Engineer: The target is a HIT domain-containing protein from Neisseriaceae.

Target sequence: MTAQPCPICTAQNEDVLLQTPNLRVIAVHNDSGSPAFCRVIWRKHIAEMTDLSAAERGELMEMVYKVEAAMRQVFRPAKINLASLGNVVPHLHWHIIARFENDASFPAPIWANPVRKHGMTLPQDWTEQLKKLL

Starting binder sequence: RLSRREEEEIEEGWRIFQRPFFKELGGNGNLPYLLRKRSERELRLMRKYAREQVREAEEKGNVGPGRLRQAKQNLRDIEEELRRRAR

Analyst: All structures and binding outcomes here are predictions from modeled complexes, not measurements.

Engineer: What do the replacements N30T and A71M do in the first step?

Analyst: The design ranks better and becomes the running best. In binder helix 3, Asn30 only grazes the target's Pro7, Ala11 and Arg39, whereas threonine settles against Pro7. Position 71, in helix 5, makes no lasting contact before or after. Threonine is the likelier contributor, but this step cannot separate the two.

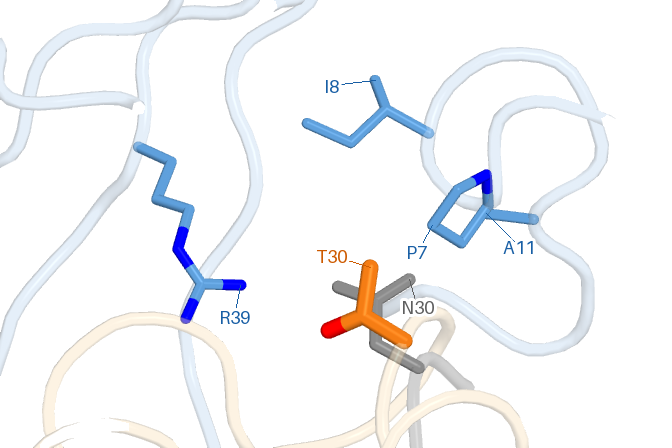
N30T, with the old side chain gray, the new one orange, and target residues Pro7, Ile8, Ala11 and Arg39 blue. Dashes in these pictures mark polar contacts in a single prediction; the text counts only contacts that most of the models share.

Engineer: What about F17Y, in helix 1?

Analyst: Computed binding is about unchanged, so the running best stays. The binder's Phe17 lies against the target's Asp31 and Ser32, while tyrosine keeps only Ser32. The added hydroxyl brings no evident benefit here.

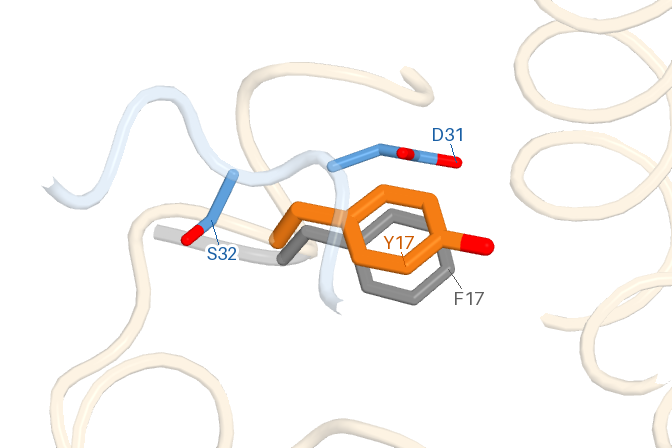
F17Y beside target residues Asp31 and Ser32.

Engineer: And T30N, which puts the asparagine back?

Analyst: It ranks far worse. The binder's Asn30 touches the target's Pro7 and even hydrogen-bonds to its backbone, but bonds to target His29 and Gln124 disappear elsewhere. Since Met71 stays in the binder, this isolates the value of Thr30. Its compact, methyl-bearing side chain may fit the nonpolar proline ring better than an amide does.

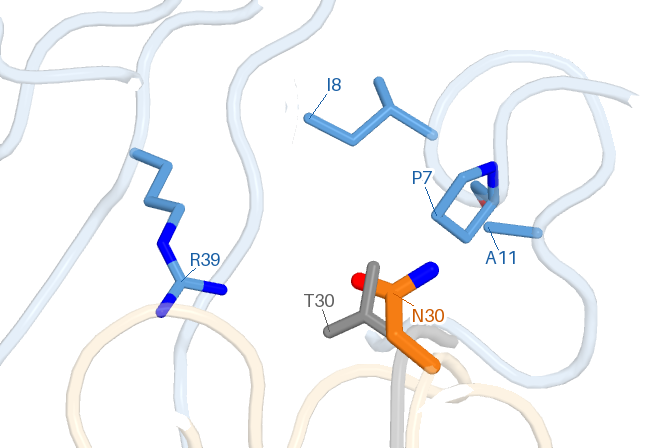
T30N near target residues Pro7, Ile8, Ala11 and Arg39.

Engineer: How do S3T, F17Y, R38E and K48A fare together?

Analyst: They are predicted to stabilize the complex, and all four join the running best. The binder's Tyr17 keeps phenylalanine's contacts with target Asp31 and Ser32, and its backbone now hydrogen-bonds to Ser32. Loop positions 3 and 38 and helix 4 position 48 have no persistent target contact in either form. F17Y alone was neutral, so the credit belongs to the combination.

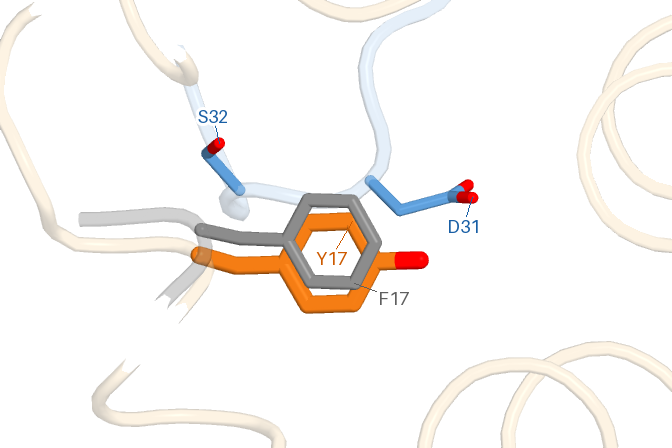
F17Y with target residues Asp31 and Ser32.

Engineer: What happens with E11D, W14E, Y17N and Q73T?

Analyst: The design ranks far worse and has no reliable placement on the target, so its new contacts are unknown. Previously, the binder's Glu11 formed a salt bridge with target Lys117, Trp14 lay on target Pro114 and Lys117, Tyr17 on target Asp31 and Ser32, and Gln73 on target Asn13. Taking two aromatic rings from helix 1 plausibly removes much of its packing surface.

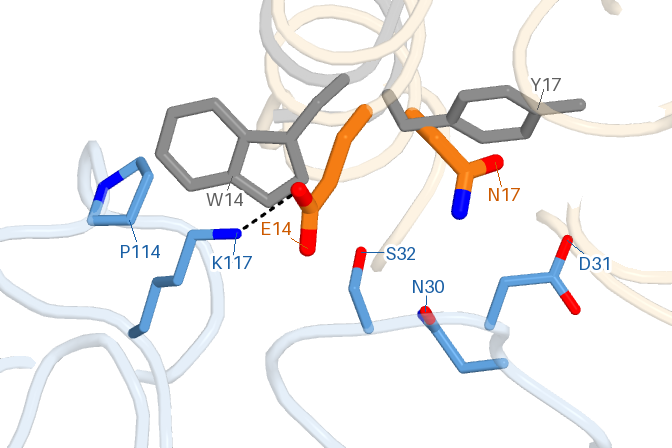
Y17N and W14E with target residues Asn30, Asp31, Ser32, Pro114 and Lys117.

Engineer: What does F21E do in helix 2?

Analyst: Computed binding goes up, and Glu21 enters the running best. Phenylalanine rested on the target's Val88, which glutamate hardly reaches. Nearby, however, the binder's Glu24 gains a hydrogen bond to target His95, and its Leu25 gains contact with target Val89. Removing the ring may let helix 2 seat more favorably.

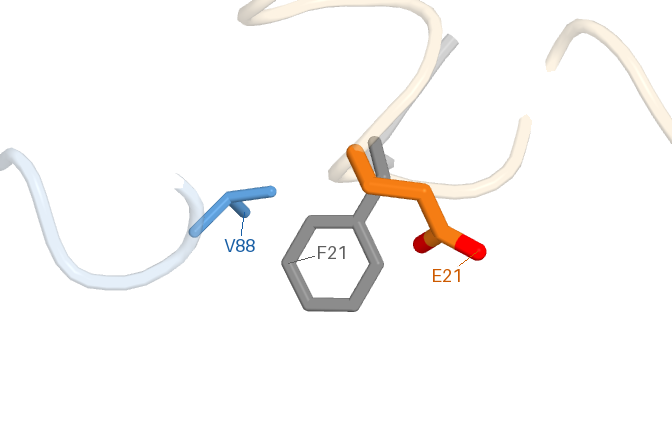
F21E next to target residue Val88.

Engineer: How about L25I and Y33I?

Analyst: The predicted effect is negative. Like leucine, the binder's Ile25 covers target Val88 and Val89, and it adds contacts with Pro7 and Arg39. Ile33, in binder helix 3, keeps tyrosine's contact with target Pro7. Yet the binder's Glu24 loses its hold on target His95, perhaps because branching close to the backbone shifts the helices.

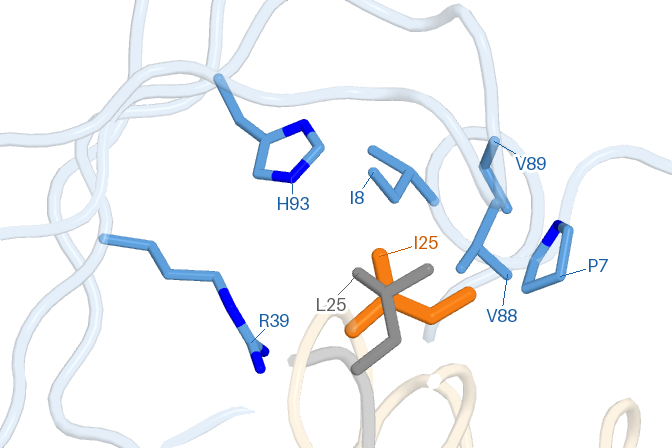
L25I among target residues Pro7, Arg39, Val88 and Val89.

Engineer: What comes of Y17F, E21F, T30N and M71A?

Analyst: Computed binding drops sharply with these returns to starting residues. The binder's Phe17 loses target Asp31 and Ser32, while its Phe21 regains target Val88. Binder position 30 still meets target Pro7, and position 71 gives up a faint contact with target Asp31. The result agrees with the single replacements favoring Thr30 and Glu21.

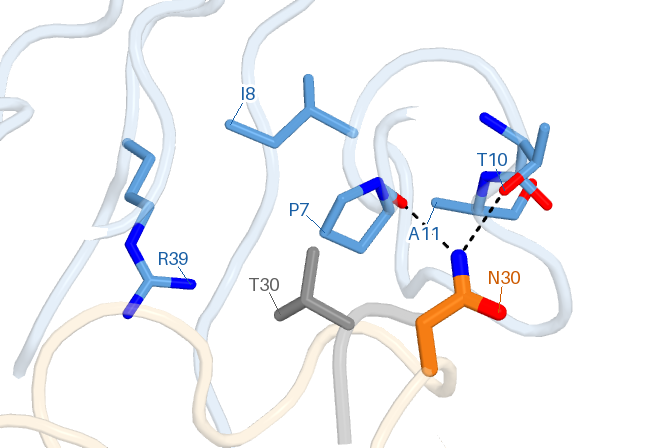
T30N with target residues Pro7, Ile8, Thr10, Ala11 and Arg39.

Engineer: And N28F, in the loop after helix 2?

Analyst: It is predicted to destabilize the complex greatly. The binder's Asn28 hydrogen-bonds to the backbone of target Ala27 and His29. Phenylalanine cannot make those bonds and instead lies against the target's polar Asn13, Glu14 and Asp15. This site appears to need a small amide that can pair with backbone groups.

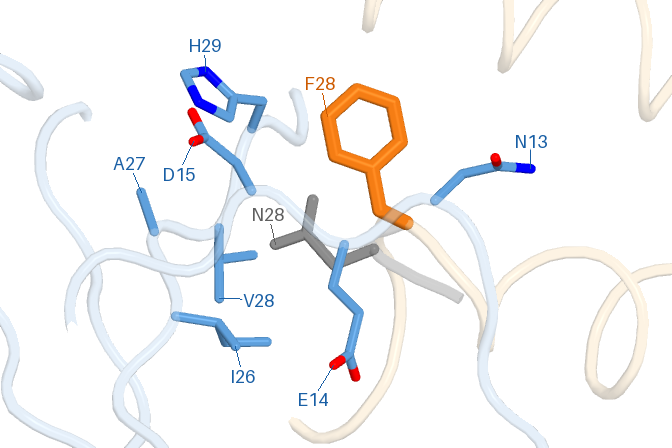
N28F amid target residues Asn13, Glu14, Asp15, Ala27 and His29.

Engineer: What is the result of E21Y, E24L, G29I and T30I?

Analyst: It ranks far worse. The binder's Leu24 retains packing on target Leu85, His95 and Trp111, but lacks glutamate's hydrogen bond to His95. Its Tyr21 finds no stable partner, its Ile29 presses on target Ile8, Ala11 and Glu14 where glycine took little room, and position 30 trades target Pro7 for Val89. The added hydrophobic surface apparently does not compensate, though no one replacement can be blamed.

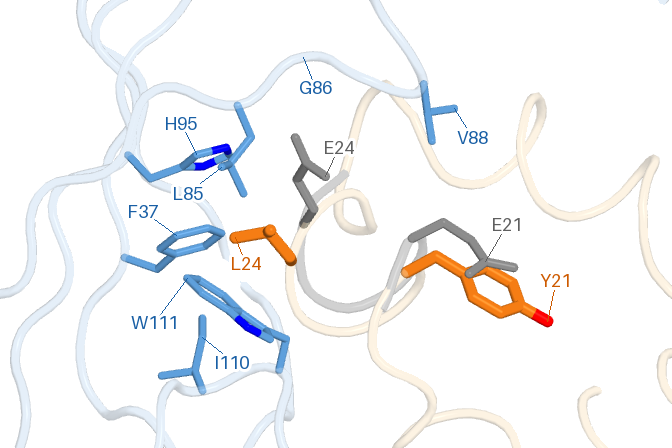
E24L and E21Y near target residues Leu85, Val88, His95, Ile110 and Trp111.

Engineer: How does a step with Y33F and N74H turn out?

Analyst: Computed binding goes down. The binder's Phe33 keeps target Pro7 and adds Val89. In helix 5, its His74 preserves asparagine's bond to the backbone of target His29 and adds one to Asp31. These apparent gains do not explain the decline.

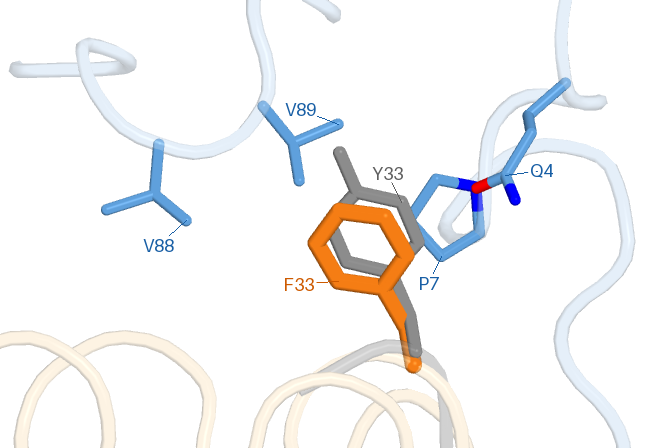
Y33F beside target residues Gln4, Pro7, Val88 and Val89.

Engineer: What about Q18S, N28H, V63P and Q73F?

Analyst: The predicted effect is strongly negative. The binder's shorter Ser18 loses glutamine's bond to the target's Ser32 backbone and its contact with Pro114. Binder His28 rests on target Asn13 without asparagine's backbone bonds, Phe73 leaves that same Asn13, and loop position 63 stays peripheral. The loss at position 28 echoes N28F, although other amides go with it here.

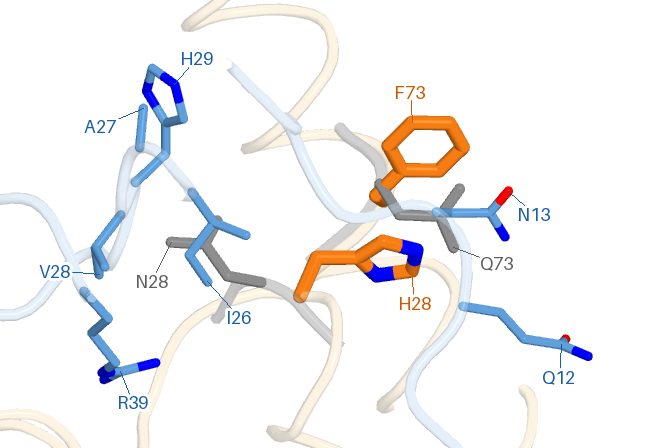
N28H and Q73F with target residues Asn13, Ala27, Val28 and His29.

Engineer: And N62S on its own?

Analyst: It ranks about the same and is not carried forward. Either side chain in this binder loop only skims the target's Gln124, which suggests that little depends on the choice.

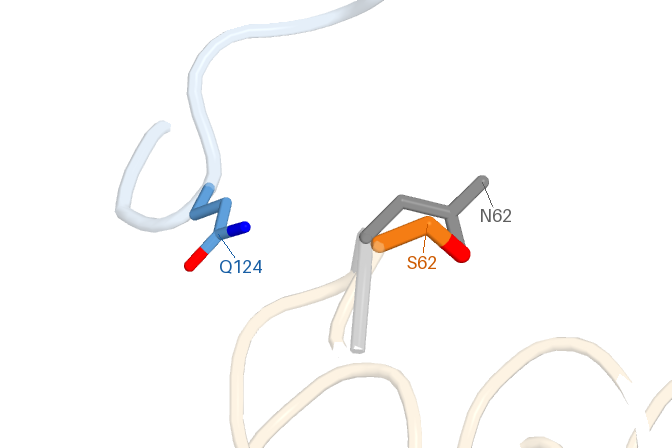
N62S near target residue Gln124.

Engineer: What follows from Y17F, T30A, N62D and G64S?

Analyst: Computed binding falls a long way. The binder's Phe17 lets go of target Asp31 and Ser32, and its Ala30 scarcely reaches target Pro7, which threonine packed against. In the binder loop, Asp62 remains marginal and Ser64 comes to rest on target Gln124. The losses at 17 and 30 are plausible causes, but neither is isolated.

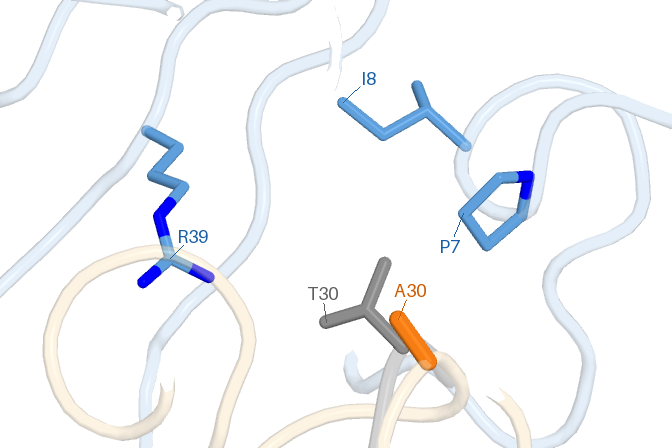
T30A with target residues Pro7, Ile8 and Arg39.

Engineer: How do W14E, Y17F, L25A and G64S compare with the running best?

Analyst: They rank far worse. The binder's Glu14 loses tryptophan's contact with target Pro114, its Phe17 only brushes target Asp31, and its Ala25 reaches target Val88 but no longer Val89. Binder Ser64 again meets target Gln124, which seems a poor exchange for packing lost from two helices.

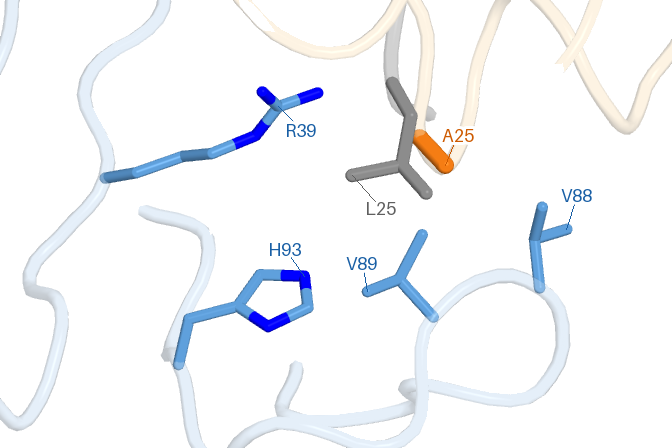
L25A beside target residues Arg39, Val88, Val89 and His93.

Engineer: What do L25D and G29I do?

Analyst: They are predicted to destabilize the complex severely. The binder's Asp25 hydrogen-bonds to target His93 and the backbone of Val88 and Val89, but placing a charge against the valines that leucine covered probably costs favorable interactions with water. Binder Ile29 adds bulk against target Ile8, Ala11, Glu14, Ile26 and Arg39, and may distort a loop that glycine kept flexible. The bond from binder Glu24 to target His95 also disappears.

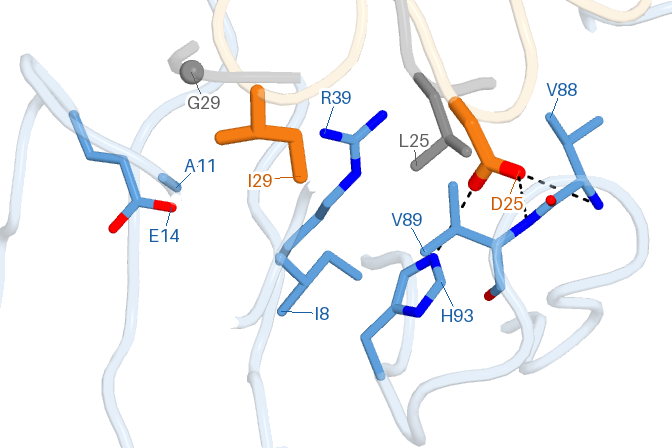
L25D and G29I among target residues Ile8, Ala11, Glu14, Arg39, Val88, Val89 and His93.

Engineer: And E21Q with E24H?

Analyst: The pair ranks worse. The binder's Gln21 leans on target Val88 more than glutamate did. Its His24 keeps the target's Arg39, Leu85 and Trp111 but loses His95. A carboxylate may be the better partner for that histidine, although this step removes two negative charges at once.

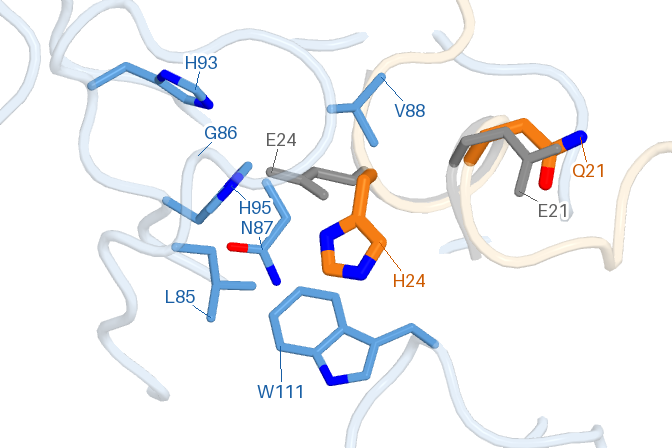
E24H and E21Q with target residues Leu85, Val88, His95 and Trp111.

Engineer: What is the effect of Y17F, K23R, N28Y and K60E?

Analyst: The predicted effect is large and negative. The binder's Arg23 retains lysine's bonds to the backbone of target Ile110 and Ala112 and adds one to Ser32, while position 60 stays off the interface. However, binder Phe17 loses most of tyrosine's contact, and Tyr28 exchanges asparagine's backbone bonds for packing on target Asn13, Glu14 and Asp15. That resembles N28F, making position 28 a reasonable suspect.

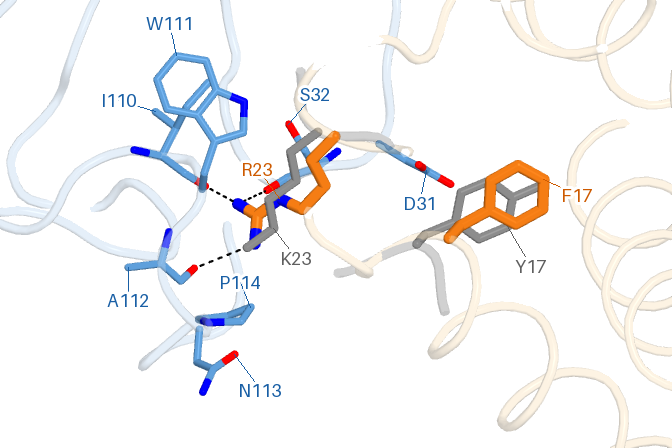
K23R and Y17F near target residues Asp31, Ser32, Ile110, Trp111 and Ala112.

Engineer: How about Y17Q and R67D?

Analyst: Computed binding goes down steeply. The binder's Gln17 just grazes target Ser32, where tyrosine covered both Asp31 and Ser32. In helix 5, its Asp67 still bonds to target His29, as arginine did, and adds a bond to Trp126. Either the missing ring or the charge reversal could be responsible.

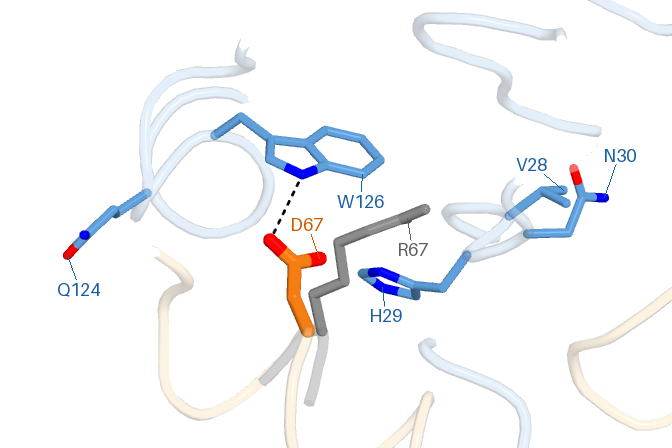
R67D beside target residues His29, Gln124 and Trp126.

Engineer: Which design is best overall?

Analyst: The one reached with F21E, which ranks far better than the start and has a confidently predicted interface. It carries S3T, F17Y, F21E, N30T, R38E, K48A and A71M.

Final binder sequence: RLTRREEEEIEEGWRIYQRPEFKELGGNGTLPYLLRKESERELRLMRAYAREQVREAEEKGNVGPGRLRQMKQNLRDIEEELRRRAR

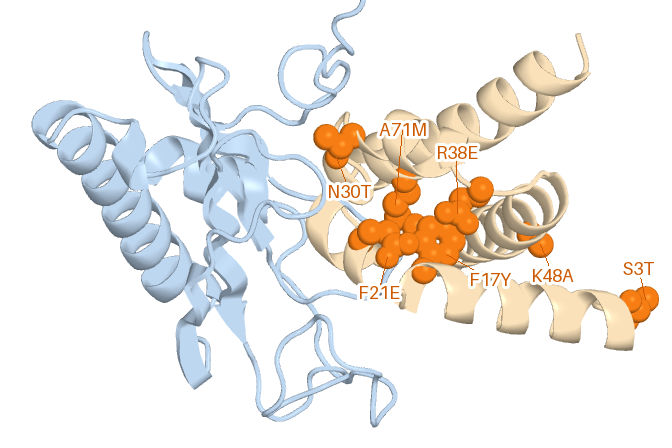
The final complex, with the target pale blue, the binder pale orange, and side chains that differ from the start as orange spheres.

Engineer: So what does this target want from a binder?

Analyst: The clearest predicted preferences come from single replacements. They favor asparagine at binder position 28 to pair with the backbone of target Ala27 and His29, threonine at 30 against target Pro7, and glutamate over phenylalanine at 21.

With less certainty, the combined steps favor aromatic Trp14 and Tyr17 in the binder, lying on the target's Pro114 and its Asp31 and Ser32 loop. They also favor the binder's Glu24 as a hydrogen-bond partner for target His95, nonpolar Leu25 over target Val88 and Val89, and glycine at 29. The binder's Gln18 and Lys23 supply further bonds to target backbone, and polar side chains on helix 5 surround target His29.

The predictions disfavor rings at 28, along with combinations that strip the helix 1 aromatics, shrink or charge position 25, or put bulk at 29. Extra contacts alone do not ensure a better rank, particularly when existing hydrogen bonds are lost in exchange.